The target is the EIIA component of a Streptococcus PTS system: MVTDLYQYVSNQNFNNRQEVYGYLASQIDSQTLSQQEIESKFLEREAMGNIEIAQGVVLPHFEGAINRNKIIIIKPKHTIVDWSDTIVQVDLVIALMLTNGSDKSEVIDFVKNLASDDFIEKLKHKN

The starting binder is a nanobody: QLQLQESGPGLVKPSETLSLTCTVSGGSSNFSNVFVGWIRQPPGKGLEWIGHIFNQILTNYEPSLENRVTISVDTSKNQFSLKLSSVTAADTAVYYCARFSLQTGSEHRGQGTLVTVSS

In silico complex, binder last:
């Protein structure tokens, strides 16, 4: 079951970062951005700075012309290796896809909780 | 050692814009995976949260200030700023910049700078 804001994905294989970003782009609607443009926004974010917030945990995110805010949490079936030049293993993907100018208070509360190791571990064990 | 230092005018006239800058130095000074923001302490009162921003996209402001406040980040200068428009005497306070890291769980705060709103 998927809530309006949250989507949990478990037991699915991803071979690399590109497959993850392709999947994420397929999960959100935009009237103006193509899937490829959405994937590029994730890559643009990584170019701005590190997205790894704990060992094996990445927080890809962007704000853009999409129809709704979405948090997608992916627990891949197998560790994703060689995600990027600097991120060698990924065990949890926490993706934030955010609408321009929307109220983000709930997203901000979620992100603050990511500073807690216990909270991260709970996310790893959902589904 | 990571340090935060506030700078800006200490005296602002009513109806004008209060503008402060926080410079981050030492340690890791990138703005990835951190909240940066501002708090203040009016004379004789407790600390009041003004707002913060995460990665230039997750902005949250105190609702009573929302229409007057802007927080921005300049990563090239290792700085973030506060602009508070249309100030009154009620905005007189010691202003502190603050930084919270998701990676370390650490919070850092500047030493504070007094801003007086007076004609």
């Amino acid at each position: 079951m998927v809530t309006d804001l949250y989507q949990y994905v478990s037991n699915q294989n991803f071979n690399n970062r590109q497959e993850v970003y392709g999947y994420l782009a397929s999960q959100i609607d935009s009237q103006t951005l193509s899937q490829q443009e959405i994937e590029s926004k994730f890559l643009e974010r990584e170019a701005m700075g590190n997205i790894e917030i704990a060992q094996g945990v990445v927080l890809p995110h962007f704000e853009g012309a999409i129809n709704r805010n979405k948090i997608i949490i992916i627990k891949p079936k197998h560790t994703i290796v060689d995600w990027s030049d600097t991120i060698v293993q990924v065990d949890l993907v926490i993706a934030l896809m955010l609408t321009n100018g929307s109220d983000k208070s709930e997203v901000i509360d979620f992100v603050k909780n990511l500073a807690s190791d216990d909270f991260i571990e709970k996310l790893k064990h959902k589904n | 050692q990571l340090q935060l230092q506030e700078s800006g005018p200490g005296l602002v006239k009513p109806s004008e814009t209060l503008s402060l800058t926080c410079t981050v130095s030492g340690g890791s000074s990138n703005f990835s995976n951190v909240f940066v923001g501002w708090i203040r302490q009016p004379p004789g009162k407790g600390l009041e949260w003004i707002g913060h921003i995460f990665n230039q996209i997750l902005t949250n402001y105190e609702p009573s200030l929302e229409n007057r406040v802007t927080i921005s980040v300049d990563t090239s200068k290792n700085q973030f700023s506060l602009k508070l428009s249309s100030v009154t005497a009620a905005d007189t306070a010691v202003y502190y910049c603050a930084r919270f890291s998701l990676q370390t769980g650490s919070e850092h705060r500047g030493q504070g700078t007094l801003v007086t709103v007076s004609s």

The site combines hydrophobic target residues, including Ile53, Leu59, Ile108, Val111 and Ala115, with His61 and the charged Arg45, Lys112 and Asp117. Numbering runs sequentially along each chain.

All structures are computed, so every effect on binding is a prediction rather than a measurement. Each design modifies the template, the best design so far.

## Design 1: S32T+N33I

Problem: In CDR1, Ser32 grazes the target, while Asn33 hydrogen-bonds to target Asn50's backbone and touches Ile53. What do two branched replacements do?

Solution: Predicted binding is greatly reduced, with no reliable pose. Isoleucine cannot supply that hydrogen bond, although either substitution could be responsible.

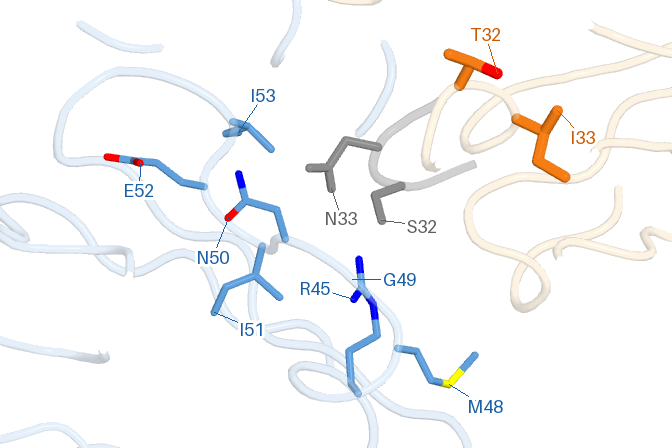
S32T+N33I overlaid on the earlier pose near target Asn50 and Ile53, with old side chains gray, new ones orange and target residues blue. Only one of the repeated predictions is pictured each time, with dashes for its possible hydrogen bonds; the text goes by what most predictions agree on, which may be fewer bonds.

## Design 2: N60E

Problem: Asn60 in CDR2 rests against target Ile108. How does a longer, acidic side chain fare?

Solution: Predicted binding is improved, and N60E enters the template. Glu60 keeps the contact, while binder Leu102 gains one with target Leu114. Attraction to target Lys112, a salt-bridge partner in later models, may explain the benefit.

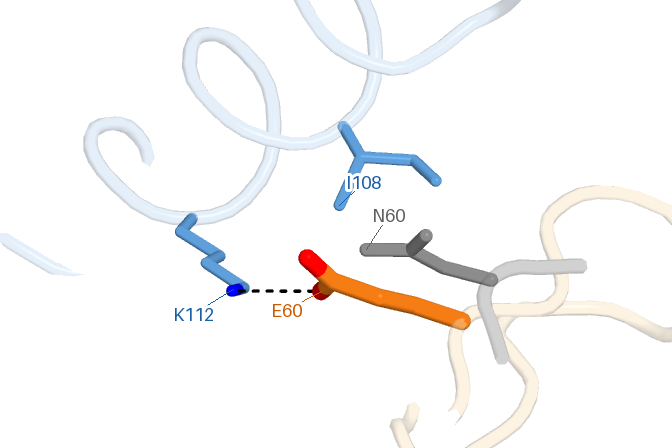
N60E beside target Ile108 and Lys112.

## Design 3: G105K

Problem: Gly105 in CDR3 has no consistent target contact. What happens with lysine?

Solution: G105K is predicted to be advantageous and is carried forward. Lys105 reaches target Ala115 and forms a salt bridge with Asp117. These additions probably outweigh binder Glu60's new proximity to the similarly charged target Asp109.

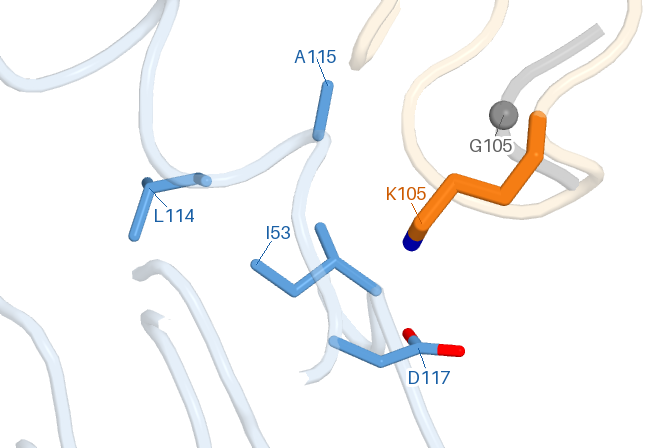
G105K with target Ala115 and Asp117.

## Design 4: S32R

Problem: Binder Ser32 lightly brushes target Arg45 and Met48. Does arginine suit this spot?

Solution: It is predicted to be severely damaging. Arg32 lies against both residues, but likely repels the positive Arg45. Binder Ile57, Leu58 and Gln103 each lose a contact too.

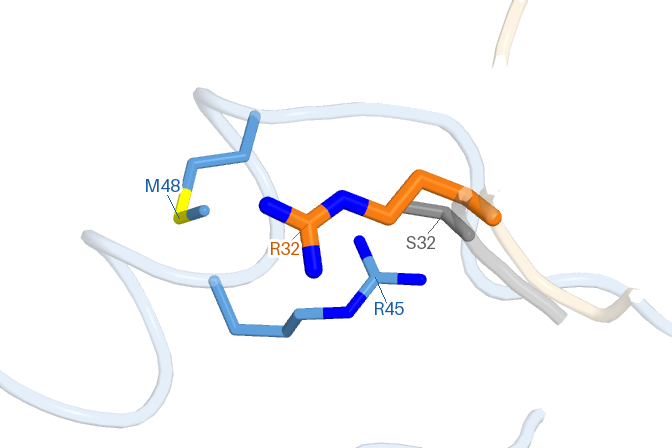
S32R near target Arg45 and Met48.

## Design 5: L102M

Problem: Leu102 in CDR3 nestles against target Ile53, Leu114 and Ala115. What does flexible methionine change?

Solution: Predicted binding is reduced. Of those partners, Met102 keeps only Leu114, suggesting that branched leucine fits this patch more fully.

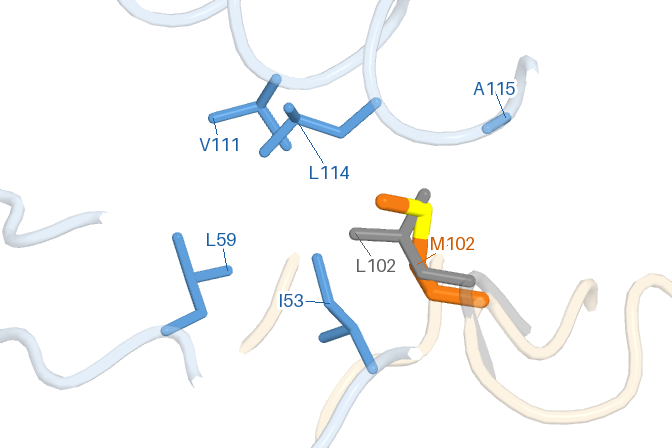
L102M among target Ile53, Leu114 and Ala115.

## Design 6: N30D+S32D

Problem: In CDR1, Asn30 skims target Met48, Gly49 and Asn50, and Ser32 skims Arg45 and Met48. What if both become acidic?

Solution: Predicted binding is essentially unchanged, so the template stays. Asp32 forms a salt bridge with target Arg45, touches Gly49 and hydrogen-bonds to Asn50's backbone. However, Asp30 has no steady partner and binder Asn33 loses a hydrogen bond to Arg45, so gains and losses may cancel.

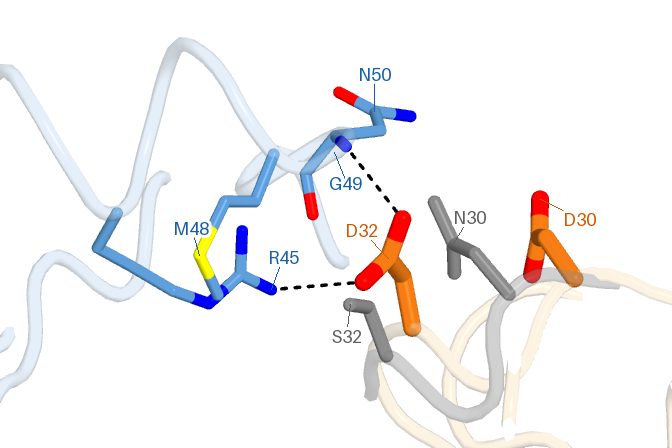
N30D+S32D near target Arg45, Gly49 and Asn50.

## Design 7: F100W

Problem: Phe100 in CDR3 leans on target Ala115. How does a larger aromatic group compare?

Solution: F100W is predicted to be damaging. Trp100 still touches only Ala115, and binder Ile57 loses target Glu63. That loss also occurs in the tolerated Design 6, so the contacts leave the cause unclear.

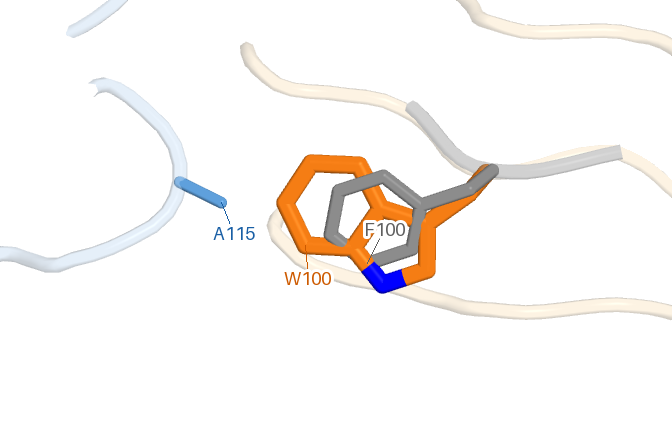
F100W beside target Ala115.

## Design 8: S32G

Problem: Binder Ser32 sits at the fringe of target Arg45 and Met48. Does removing its side chain matter?

Solution: S32G is predicted to be tolerated, with no real gain, and is not retained. Gly32 still grazes Arg45, and the serine hydroxyl appears dispensable.

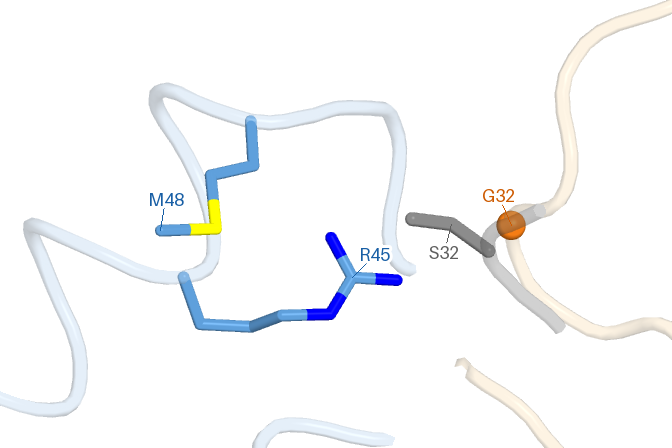
S32G with target Arg45 and Met48.

## Design 9: E60W

Problem: Binder Glu60 touches target Ile108, sits near Asp109 and forms a salt bridge with Lys112. What comes of trading charge for tryptophan's bulk?

Solution: The trade reduces predicted binding. Trp60 contacts Ile108 and Lys112, but apparently cannot compensate for the missing salt bridge. Binder Phe35 and Lys105 also lose their respective contacts with target Lys112 and Ala115.

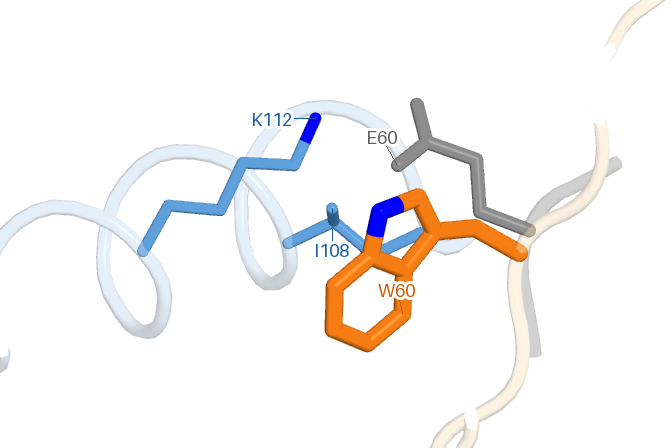
E60W beside target Ile108 and Lys112.

## Design 10: F35V+Q103F

Problem: Phe35 in CDR1 meets target Val111 and Lys112, while Gln103 in CDR3 meets Ile53. What if the first loses a ring and the second gains one?

Solution: Predicted binding is sharply reduced, and no convincing complex emerges. Valine may leave a gap over the target helix, or Phe103 may fit poorly; the two effects cannot be separated.

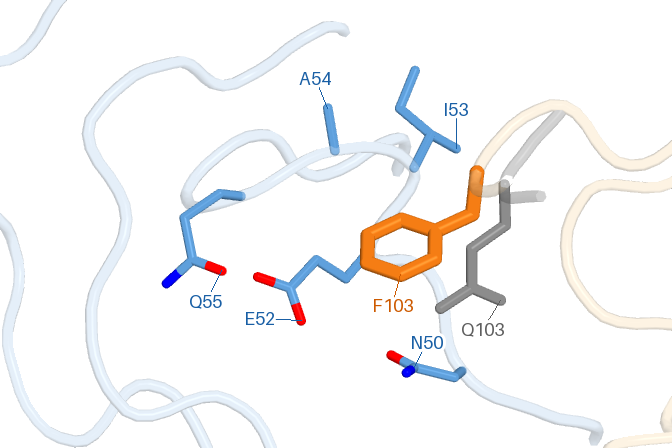
Q103F near target Glu52 and Ile53.

## Design 11: L58I+K105F

Problem: Leu58 in CDR2 contacts target Leu98, Lys104, Val107, Ile108 and Val111. Binder Lys105 touches target Ala115 and pairs with Asp117. How do isoleucine and phenylalanine fare in their places?

Solution: Together they are predicted to be highly damaging, leaving the pose uncertain. Phenylalanine cannot form the salt bridge, and isoleucine's shifted branch may disturb a close fit. Either or both could matter.

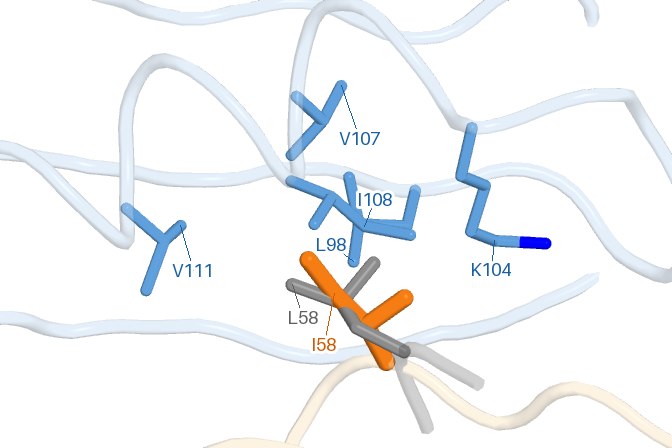
L58I among target Leu98, Val107 and Ile108.

## Design 12: F54H

Problem: Phe54 in CDR2 lies against target Leu59 and Val111. Can histidine fill that role?

Solution: Predicted binding is greatly reduced, without a dependable pose. A smaller, more polar ring probably suits these hydrophobic partners poorly.

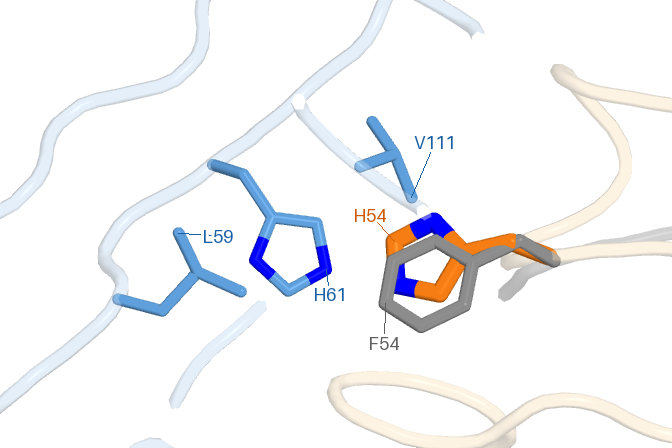
F54H near target Leu59, His61 and Val111.

## Design 13: F100I

Problem: Binder Phe100 covers target Ala115. What does a smaller hydrophobic residue do?

Solution: F100I reduces predicted binding. Ile100 makes no steady target contact, probably for lack of reach. Since tryptophan also falls short, shape seems to matter alongside size.

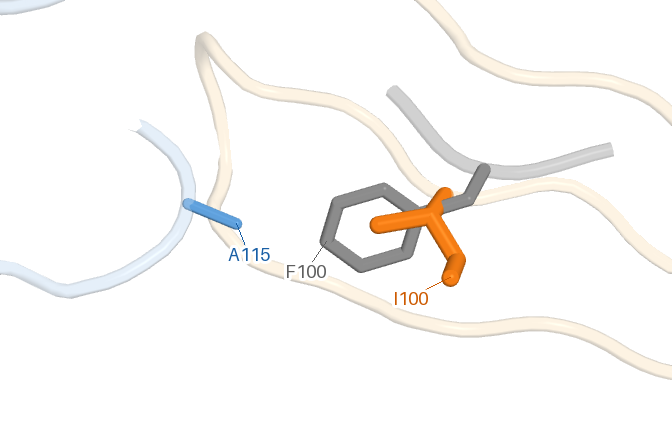
F100I with target Ala115.

## Design 14: N55D+Q103V

Problem: Asn55 in CDR2 touches and hydrogen-bonds to target His61, and binder Gln103 rests on target Ile53. What follows from aspartate and valine here?

Solution: Predicted binding is improved, and both substitutions join the template. Asp55 keeps the His61 interactions and adds a salt bridge to target Arg45. Val103 only brushes target Glu52 and Ile53, and binder Leu58 loses target Val111. The salt bridge is a plausible contributor, but neither substitution is tested alone.

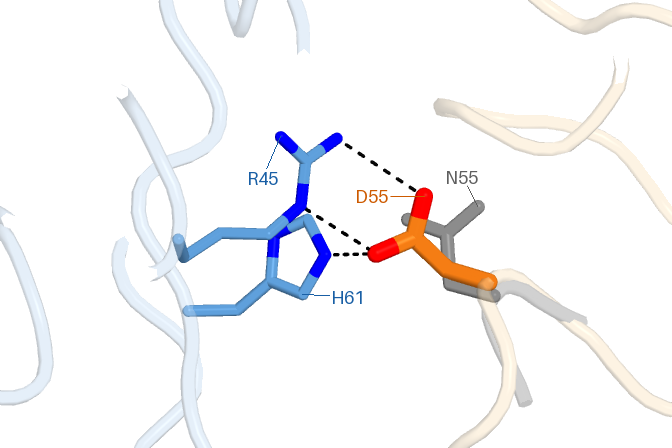
N55D beside target Arg45 and His61.

## Design 15: F54S

Problem: Binder Phe54 spans target Leu59 and Val111. How does little serine compare?

Solution: F54S is predicted to be very damaging. Ser54 has no lasting contact, and binder Ile57 loses target His61, although binder Leu58 regains Val111. As with histidine, the likely cost is lost hydrophobic packing.

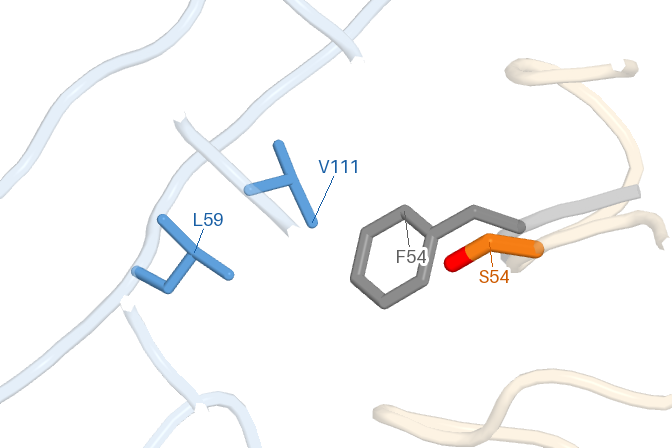
F54S with target Leu59 and Val111.

## Design 16: D55A

Problem: Binder Asp55 pairs with target Arg45 and hydrogen-bonds to His61. What happens with alanine?

Solution: Predicted binding is reduced. Ala55 still touches His61 but makes neither polar interaction, suggesting that the carboxylate contributes beyond packing.

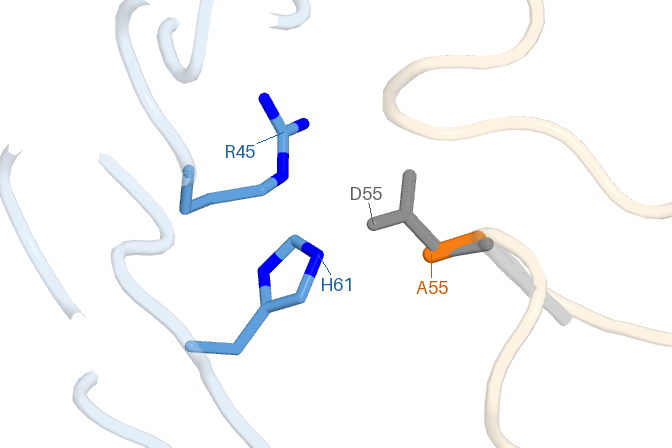
D55A near target Arg45 and His61.

## What the target wants

Design 14 is the overall best, carrying N55D+N60E+Q103V+G105K, with predicted binding greatly improved over the start and a confidently modeled interface.

Its sequence is: QLQLQESGPGLVKPSETLSLTCTVSGGSSNFSNVFVGWIRQPPGKGLEWIGHIFDQILTEYEPSLENRVTISVDTSKNQFSLKLSSVTAADTAVYYCARFSLVTKSEHRGQGTLVTVSS

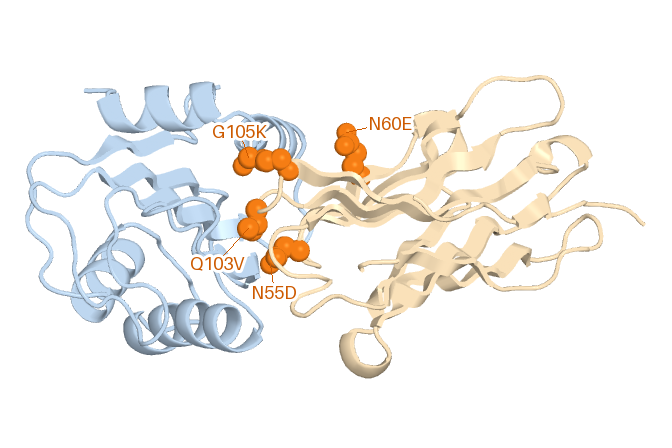
The final complex, with the target pale blue, the binder pale orange and side chains changed from the start as orange spheres.

The predictions favor a hydrophobic center on the binder: phenylalanine at 54 against target Leu59 and Val111, phenylalanine at 100 against Ala115, and leucine at 102 against Leu114 and Ala115. Binder Asn33, Phe35 and Leu58 also look worth keeping, though they are changed only in pairs.

Around that center, the models prefer complementary charges: binder Asp55 by target Arg45 and His61, Glu60 by target Lys112, and Lys105 toward target Asp117, although the final model retains only its Ala115 contact. Binder position 32 accepts serine, glycine or, alongside N30D, aspartate. The predictions argue against arginine there, smaller polar residues at 54, reshaping 100 or 102, and replacing the acids at 55 and 60 with nonpolar side chains.